The target is a 3'-5' exoribonuclease from Bacteria candidate phyla, possibly a single domain of the protein.

Target sequence: MTFKPFTDNIIFYDTEFSSLDPYKGEIISIGAVKMNGEEFYCELEFDGEYSDWVKENLLYTLTAPKVSRAEAQELLLEFVGPNKPYMLAYVNQFDTIYTHKLFGGREVDRSPFYWLPLDFASVLVGLGYNPEVFKADDYTKLAKELGVPIKTGHTHNALDDAKFLREIYLALITKR

Starting nanobody, numbered sequentially along the chain: EVQLVESGGGLVQAGGSLRLSCVASGITDGKGSMAWYRQPPGNERDWVATINYVSISYADSVKGRFTVSRDNAKNTLYLQMNSLEPEDTATYYCWDYRQRIWGQGTLVTVSS

Computed backbone of the complex, before any changes:
């Protein structure tokens, strides 16, 4: 149930976005946490259409002052720095695609992250967990098995989710 | 050529307070993120707090006791440290995310 990581150059990452349609959807919030626990959070202005689900279930949770998309790029570049860390996210394909779109979408090197994403759902599969039970409260069960404290918070923004992902990840690795 | 200079460190009794300052020399636009880190004796440098123009974040170990703020007119970053504990003993550094530079550090010693 544990493994030795090949690198510490990882940022735990989670986003909320306006829709699951990859042509229309864009990031509307970003949560990120470095291996050392350093945190990042921002909410982004977006002028496009939200899916009905997002309007009904997500927008009311986005209560922080919003930044322009250019400002979000600058802040995230500052936070991530020049060392091209791996982005680690649950079901990473959405986080990677929408982050790439935020940075212009044409050149891989415009993103501050290394081009090879780390998908946490696939890490769980490799360790013998069924990632689908993860959505049915088994994340909480996994946290209990690993001795990871369970937050009792009512609202989980992207930063809260990234922090929790980091805690689970740290419990799954062996120290080097 | 931007330089960061911390000050305000010293010896304080447990339960006491200190206010640290970090003055940036050189031209800044006041929008870049800045942070406080600390290095306890014999240990690695730990993140303490980050401020930018939209948000502030704190390490869990200092939440509720430390407050970061900035005065852009003076190019100065502050750390107000209350309810100090011996575990807060460290050299405190400021960090500028855009310039990717450290200050020289200021020593805080908290005696029991």
């Amino acid at each position: 149930m544990t493994f030795k990581p090949f690198t510490d150059n990882i940022i735990f990452y989670d986003t909320e976005f306006s829709s699951l349609d990859p042509y229309k959807g864009e990031i509307i919030s970003i949560g990120a946490v470095k291996m050392n626990g350093e945190e990042f959070y921002c909410e982004l202005e977006f002028d496009g259409e939200y899916s009905d689900w997002v309007k009904e279930n997500l927008l009311y949770t986005l209560t922080a002052p919003k930044v322009s998309r250019a400002e979000a790029q600058e802040l995230l570049l500052e936070f991530v720095g020049p060392n091209k860390p791996y982005m680690l996210a649950y079901v990473n394909q959405f986080d990677t695609i929408y982050t790439h779109k935020l940075f212009g979408g044409r050149e891989v090197d415009r993103s501050p992250f290394y081009w090879l994403p780390l998908d946490f759902a696939s890490v769980l599969v490799g360790l013998g967990y069924n990632p689908e039970v993860f959505k049915a409260d088994d994340y909480t069960k996994l946290a209990k098995e690993l001795g990871v404290p369970i937050k009792t918070g009512h609202t989980h923004n992207a930063l809260d989710d990234a922090k929790f992902l980091r805690e689970i990840y740290l419990a799954l690795i062996t120290k080097r | 050529e931007v330089q960061l200079v911390e000050s305000g460190g010293g010896l304080v009794q447990a339960g006491g307070s200190l206010r640290l300052s970090c003055v940036a020399s050189g031209i800044t636009d006041g929008k870049g993120s800045m942070a406080w880190y600390r290095q306890p004796p014999g240990n690695e440098r730990d993140w303490v707090a980050t401020i930018n123009y939209v948000s502030i974040s704190y390490a869990d170990s200092v939440k509720g006791r430390f407050t970061v703020s900035r005065d852009n007119a003076k190019n100065t970053l502050y750390l107000q440290m209350n309810s100090l504990e011996p575990e807060d003993t460290a050299t405190y550094y400021c960090w500028d995310y855009r310039q990717r530079i450290w200050g020289q550090g200021t020593l805080v010693t908290v005696s029991s």

Every structure here, and every gain, loss or lack of change, is estimated by computation rather than measured.

What does Tyr97Arg, in the nanobody's CDR3, do to the starting design?

Prediction: It strongly destabilizes the modelled complex. Tyr97 hydrogen-bonds to target Glu38 and rests against Glu38, Glu78 and Phe79. Arginine might seem to suit those glutamates, but the mutant cannot be placed reliably, suggesting that charge is no substitute for the tyrosine's fit. The starting design remains the parent, the best design so far.

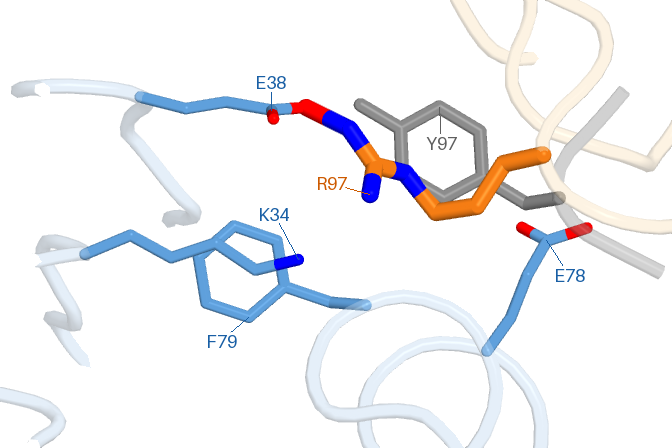
Tyr97Arg near target Glu38, Glu78 and Phe79, with the old side chain gray, the new one orange and target residues blue. Each close-up shows one of several predicted models, with close polar atoms joined by dashes; the discussion ignores those that don't recur across predictions.

How does Tyr97Asn fare at the same position?

Prediction: Predicted affinity falls sharply, and again no dependable binding arrangement emerges. Asparagine can form hydrogen bonds, but it is probably too short to reach target Glu38 while also covering Phe79. Tyr97 stays.

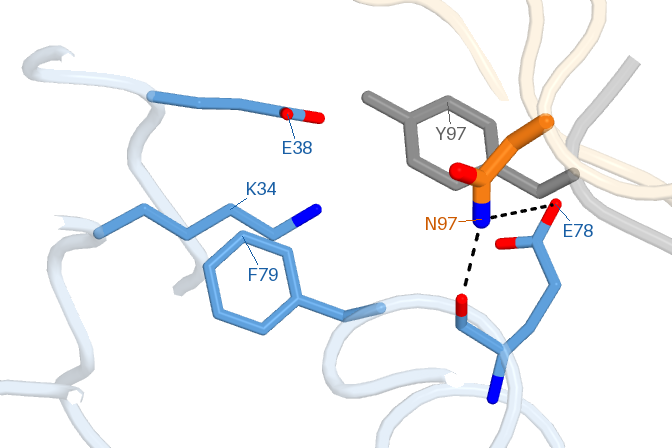
Tyr97Asn with target Lys34, Glu38, Glu78 and Phe79.

What happens when Tyr53Arg and Tyr58Leu are made together in CDR2?

Prediction: The mutant is a better predicted binder and becomes the parent. Tyr53 hydrogen-bonded to target Glu71 and lay against Glu71 and Leu75. Arg53 gives up the Leu75 contact but forms a salt bridge with Glu71, a natural pairing on this acidic helix. Position 58 only grazes target Glu39 with either side chain. The salt bridge may help, but the gain belongs to the pair of edits.

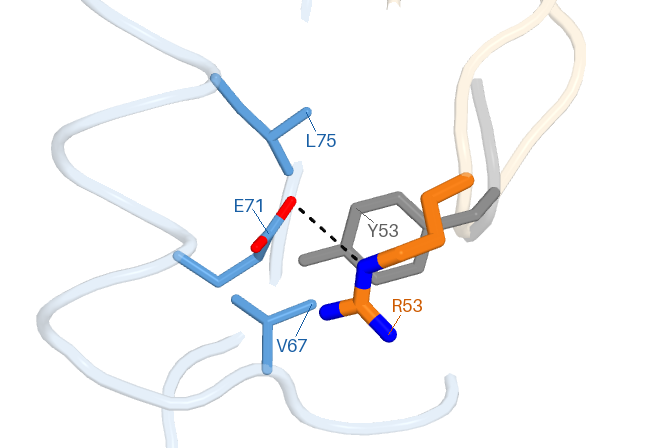
Tyr53Arg with target Val67, Glu71 and Leu75.

What is the effect of Val54Met in CDR2 combined with Tyr97Leu?

Prediction: This is a large predicted loss, and neither edit is kept. Met54 touches target Val67 just as valine did. Leu97 still meets target Glu78 but loses Phe79 and Glu38, having neither the ring nor the hydrogen-bonding hydroxyl. Position 97 is the likelier cause, although the edits are not separated.

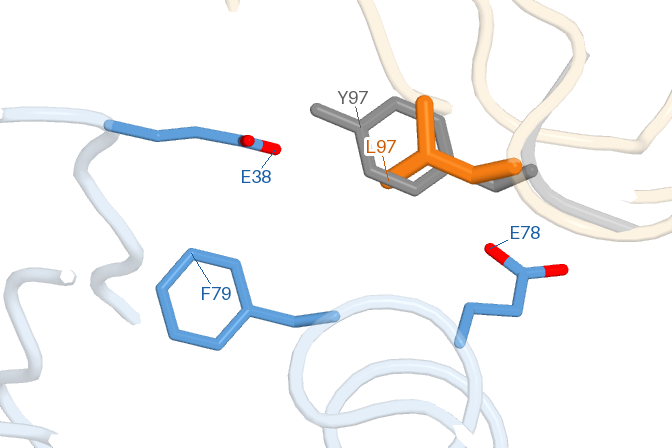
Tyr97Leu with target Glu38, Glu78 and Phe79.

What about Gly32Ser, in CDR1?

Prediction: The edit is predicted to be beneficial, and Ser32 joins the parent. Both glycine and serine merely brush target Glu78, so the contacts do not explain the gain. Serine may restrain the loop beside the binder's Ser33, which hydrogen-bonds to Glu78, but that is conjecture.

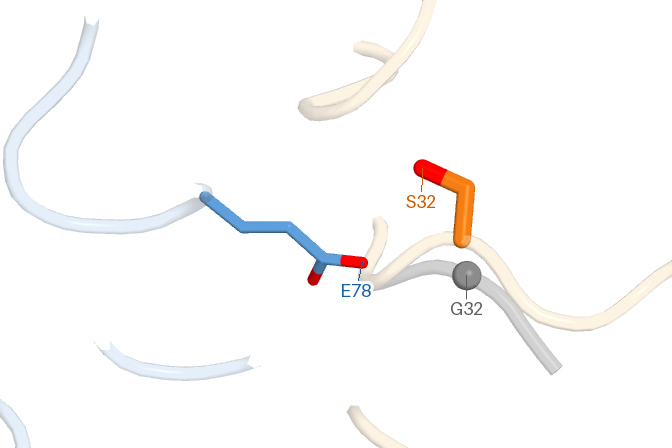
Gly32Ser beside target Glu78.

How does the complex respond to Ser33Trp in CDR1 plus Arg98Tyr in CDR3?

Prediction: The pair is predicted to be highly deleterious and is dropped. In the parent, Ser33 hydrogen-bonds to target Glu78, including through the backbone, while Arg98 forms salt bridges with Glu74 and Glu78. The mutant has no trustworthy placement on the target. Tyrosine removes a complementary charge and tryptophan may crowd the helix, so either could be responsible.

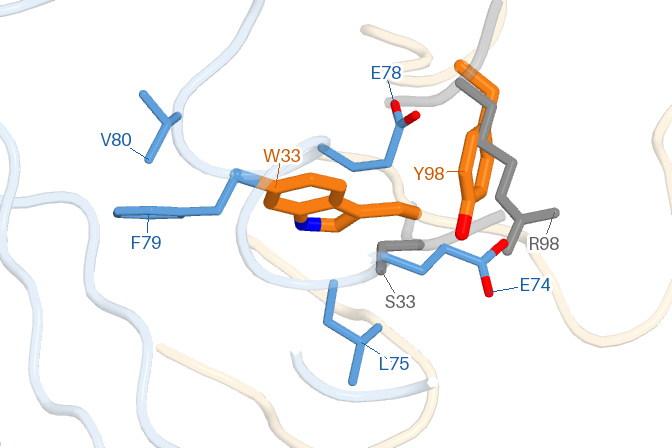
Ser33Trp and Arg98Tyr with target Glu74, Leu75, Glu78 and Phe79.

What follows from Val54Ala and Ser57Leu, both in CDR2?

Prediction: Predicted affinity rises, and both edits are carried forward. Position 54 trades its contact with target Val67 for one with Cys42. Ser57 hardly reached target Glu39, whereas Leu57 lies along Glu39, Phe40 and Tyr41, giving this strand a nonpolar partner. The binder's unchanged Ser55 also gains a hydrogen bond to the Tyr41 backbone. Together the edits seem to seat CDR2 more closely against the strand.

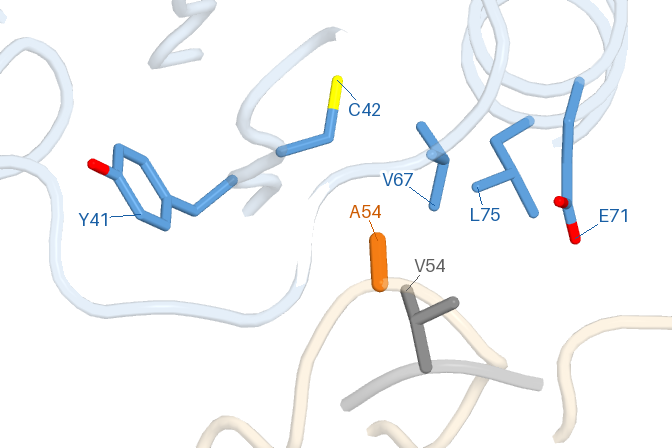
Val54Ala with target Tyr41, Cys42, Val67, Glu71 and Leu75.

What if Ser32Arg is paired with Ala54Ser?

Prediction: The mutant is a much poorer predicted binder, so the parent stands. The nanobody adopts a different pose in which neither new residue holds a steady contact, and position 54 no longer meets target Cys42. A long charged side chain at 32 or a polar one at 54 could be at fault, but the rearrangement obscures which.

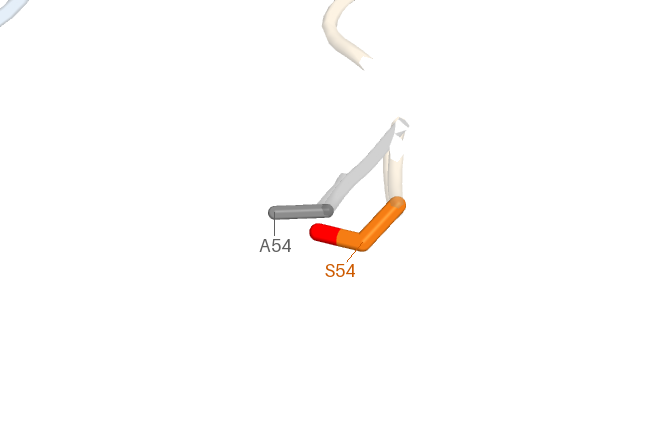
Ala54Ser, with the old binder laid onto the new pose and no target residue near enough to draw.

What does Leu57Phe do on its own?

Prediction: It is predicted to destabilize the complex severely and is not kept. Phe57 leaves target Glu39, Phe40 and Tyr41 for Asn36 and Glu38. Other CDR2 contacts go with it: Arg53 no longer lies against target Glu71, Ala54 leaves Cys42, and Ser55 loses its bond to the Tyr41 backbone. The rigid ring apparently cannot sit where leucine does without displacing the loop.

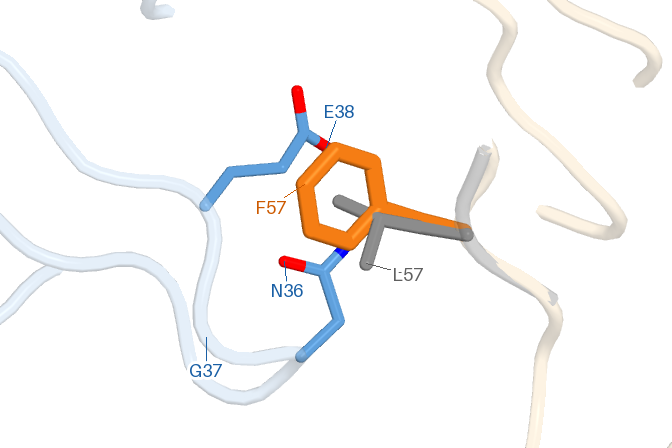
Leu57Phe near target Asn36, Gly37 and Glu38, with the old binder laid onto the new pose.

How do Ala54Leu and Leu58Gln fare together?

Prediction: They bring a large predicted loss, leaving the parent unchanged. Leu54 touches target Val67 instead of Cys42, and Ser55 loses its hydrogen bond to the Tyr41 backbone. Gln58, like leucine, only skims target Glu39. A new salt bridge between binder Asp60 and target Lys151 does not compensate. Leucine may hold the loop away from the strand, though a cost from glutamine cannot be excluded.

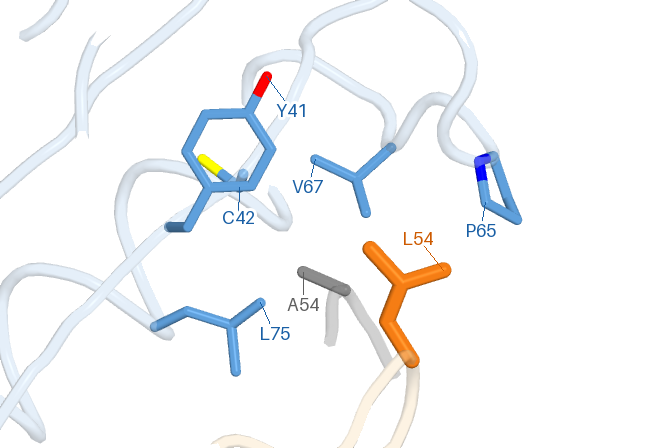
Ala54Leu with target Tyr41, Cys42, Pro65, Val67 and Leu75.

What comes of Ala54Val with Leu58Tyr, which restores both starting residues?

Prediction: The pair is predicted to be neutral, and the parent keeps Ala54 and Leu58. Val54 returns from target Cys42 to Val67, and Tyr58 stays at the fringe of Glu39. Ser55 and Leu57 lose their contacts with target Tyr41, while framework Trp47 gains one with target Gly37. The Ser55 bond is therefore dispensable here, and its loss alone is unlikely to explain other mutants' setbacks. The result also points indirectly to Arg53 and Leu57 as the useful halves of the earlier pairs.

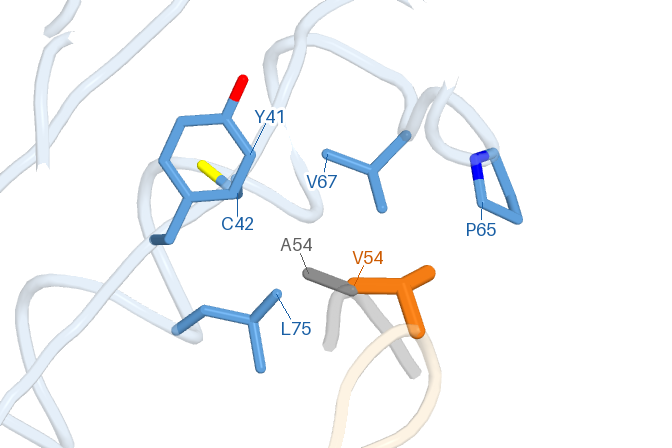
Ala54Val with target Tyr41, Cys42, Pro65, Val67 and Leu75.

What happens with Tyr97Phe, which removes only a hydroxyl?

Prediction: Predicted affinity falls steeply, so Tyr97 is retained. Phe97 still touches target Glu78, but loses the hydrogen bond to Glu38 and its contact with both Glu38 and Phe79. Leu57 also slips off target Tyr41. A ring alone is not enough: the hydroxyl probably anchors it between the target's strand and helix.

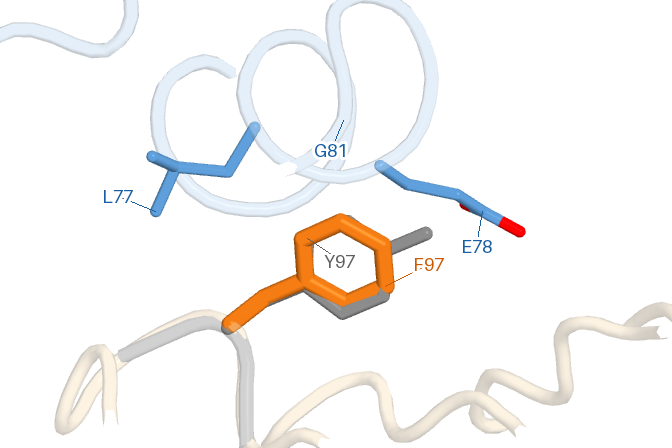
Tyr97Phe near target Leu77, Glu78 and Gly81, with the old binder laid onto the new pose.

What is the result of Ala54Val together with Tyr97Lys?

Prediction: The combination is predicted to be strongly deleterious and is discarded. Lys97 forms a salt bridge with target Glu38 but gives up the tyrosine's packing, including against Glu78 and Phe79. Val54 moves to target Val67, with the same Tyr41 losses and Gly37 gain as in the neutral Val54 mutant. That implicates lysine and suggests that pairing with Glu38 cannot replace the ring.

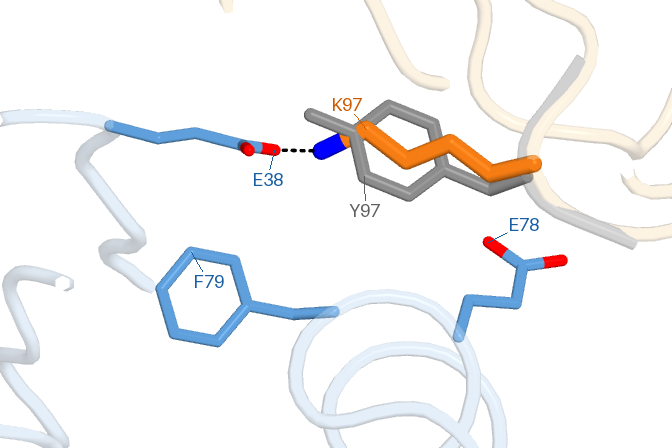
Tyr97Lys with target Glu38, Glu78 and Phe79.

How does Arg53His compare with the parent?

Prediction: Predicted affinity is about unchanged, and Arg53 stays. Arginine lies against target Glu71 and forms a salt bridge with it, while histidine makes only glancing contact with Val67 and Glu71. The contacts do not explain why this costs so little. The salt bridge appears optional, so the earlier gain may owe something to removing Tyr53.

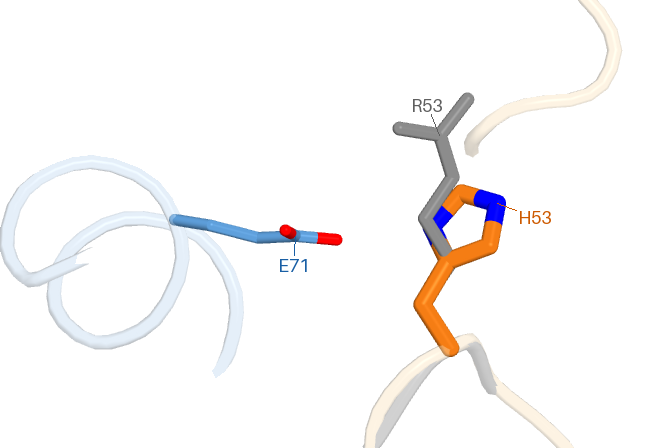
Arg53His beside target Glu71.

What does Ser33His change?

Prediction: The mutant is an equally good predicted binder, roughly speaking, and Ser33 is kept. His33 retains a hydrogen bond to target Glu78, though not the backbone one, and adds packing against Leu75, Glu78 and Phe79. Meanwhile binder Arg98 loses its salt bridge with target Glu74. These changes may cancel, and position 33 evidently has room for a small polar ring.

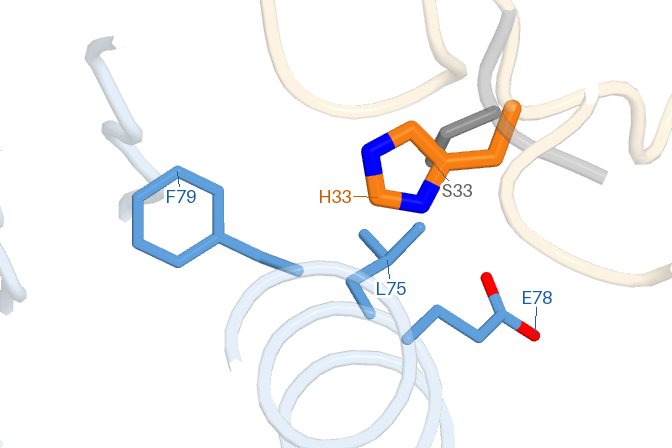
Ser33His with target Leu75, Glu78 and Phe79.

What about Arg53Asn combined with Leu57Phe?

Prediction: The predicted loss is large, and both edits are set aside. The parent's salt bridge to target Glu71 and its leucine along Glu39, Phe40 and Tyr41 are both replaced, and the model finds no convincing way to dock the mutant. Phe57 was very costly alone, so this says little about Asn53.

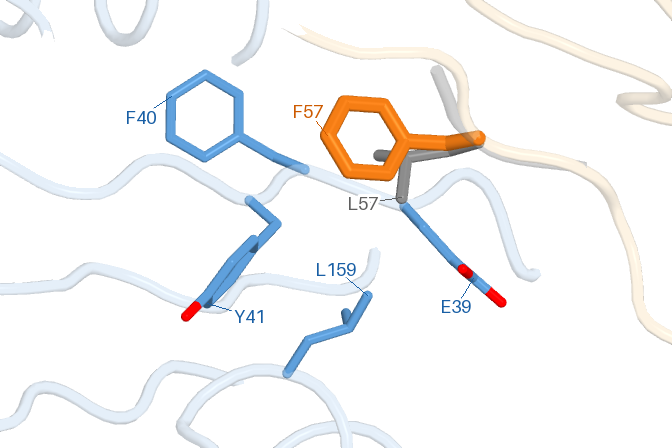
Leu57Phe near target Glu39, Phe40, Tyr41 and Leu159, with the mutant laid onto the parent's pose.

How does Leu57Tyr fare?

Prediction: It is predicted to destabilize the complex greatly, and Leu57 remains. Tyr57 contacts target Phe40 and Tyr41 and hydrogen-bonds to the Tyr41 backbone, but leaves Glu39. Ala54 loses target Cys42 and Ser55 loses its own bond to Tyr41, while Trp47 gains target Gly37. The neutral Val54 mutant shares several of these shifts, so they do not fully explain the loss. As with phenylalanine, the ring's shape probably suits this site poorly.

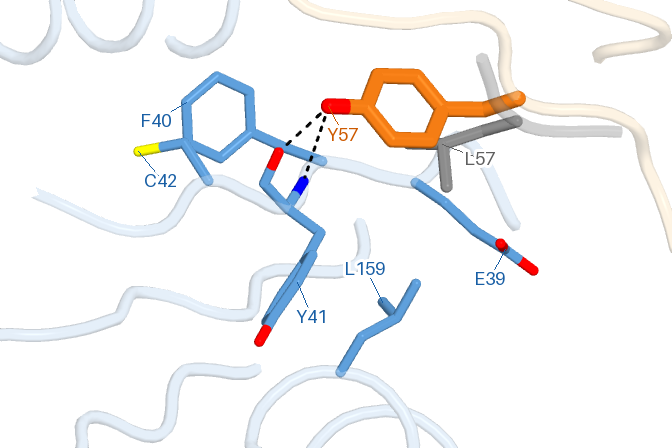
Leu57Tyr with target Glu39, Phe40, Tyr41, Cys42 and Leu159.

Which design is best overall?

It carries Gly32Ser, Tyr53Arg, Val54Ala, Ser57Leu and Tyr58Leu. It is a far better predicted binder than the starting nanobody, and its interface is modelled with confidence.

Final sequence: EVQLVESGGGLVQAGGSLRLSCVASGITDGKSSMAWYRQPPGNERDWVATINRASILLADSVKGRFTVSRDNAKNTLYLQMNSLEPEDTATYYCWDYRQRIWGQGTLVTVSS

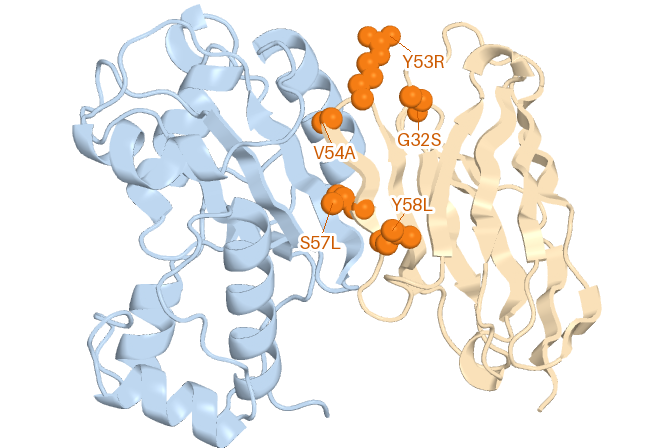
The whole final complex, with the target pale blue, the binder pale orange and side chains that differ from the start as orange spheres.

What does this target want from a binder?

The predictions favor a binder that spans the strand from target Glu38 to Cys42 and the acidic helix from Glu71 to Phe79. Binder Tyr97 links the two and seems to need both its ring and its hydroxyl. Leucine is favored at 57, lying along the strand.

On the helix, the favored design offers polar and positive partners: Ser33 and Arg98 for target Glu78, Arg98 also for Glu74, and Arg53 for Glu71. Histidine does about as well at 33 or 53. Serine beats glycine at 32, for unclear reasons. Position 54 accepts alanine or valine, while 58 is peripheral and appears to take leucine or tyrosine. Binder Tyr37, Trp47, Asn52 and Arg100 also make contacts, but their importance is untested.

The predictions argue most clearly against replacing Tyr97, even with a positive residue, and against phenylalanine or tyrosine at 57. Arg32, Trp33, Asn53, Gln58, Tyr98 and serine, leucine or methionine at 54 appear only in losing pairs, so they warrant caution without being individually ruled out.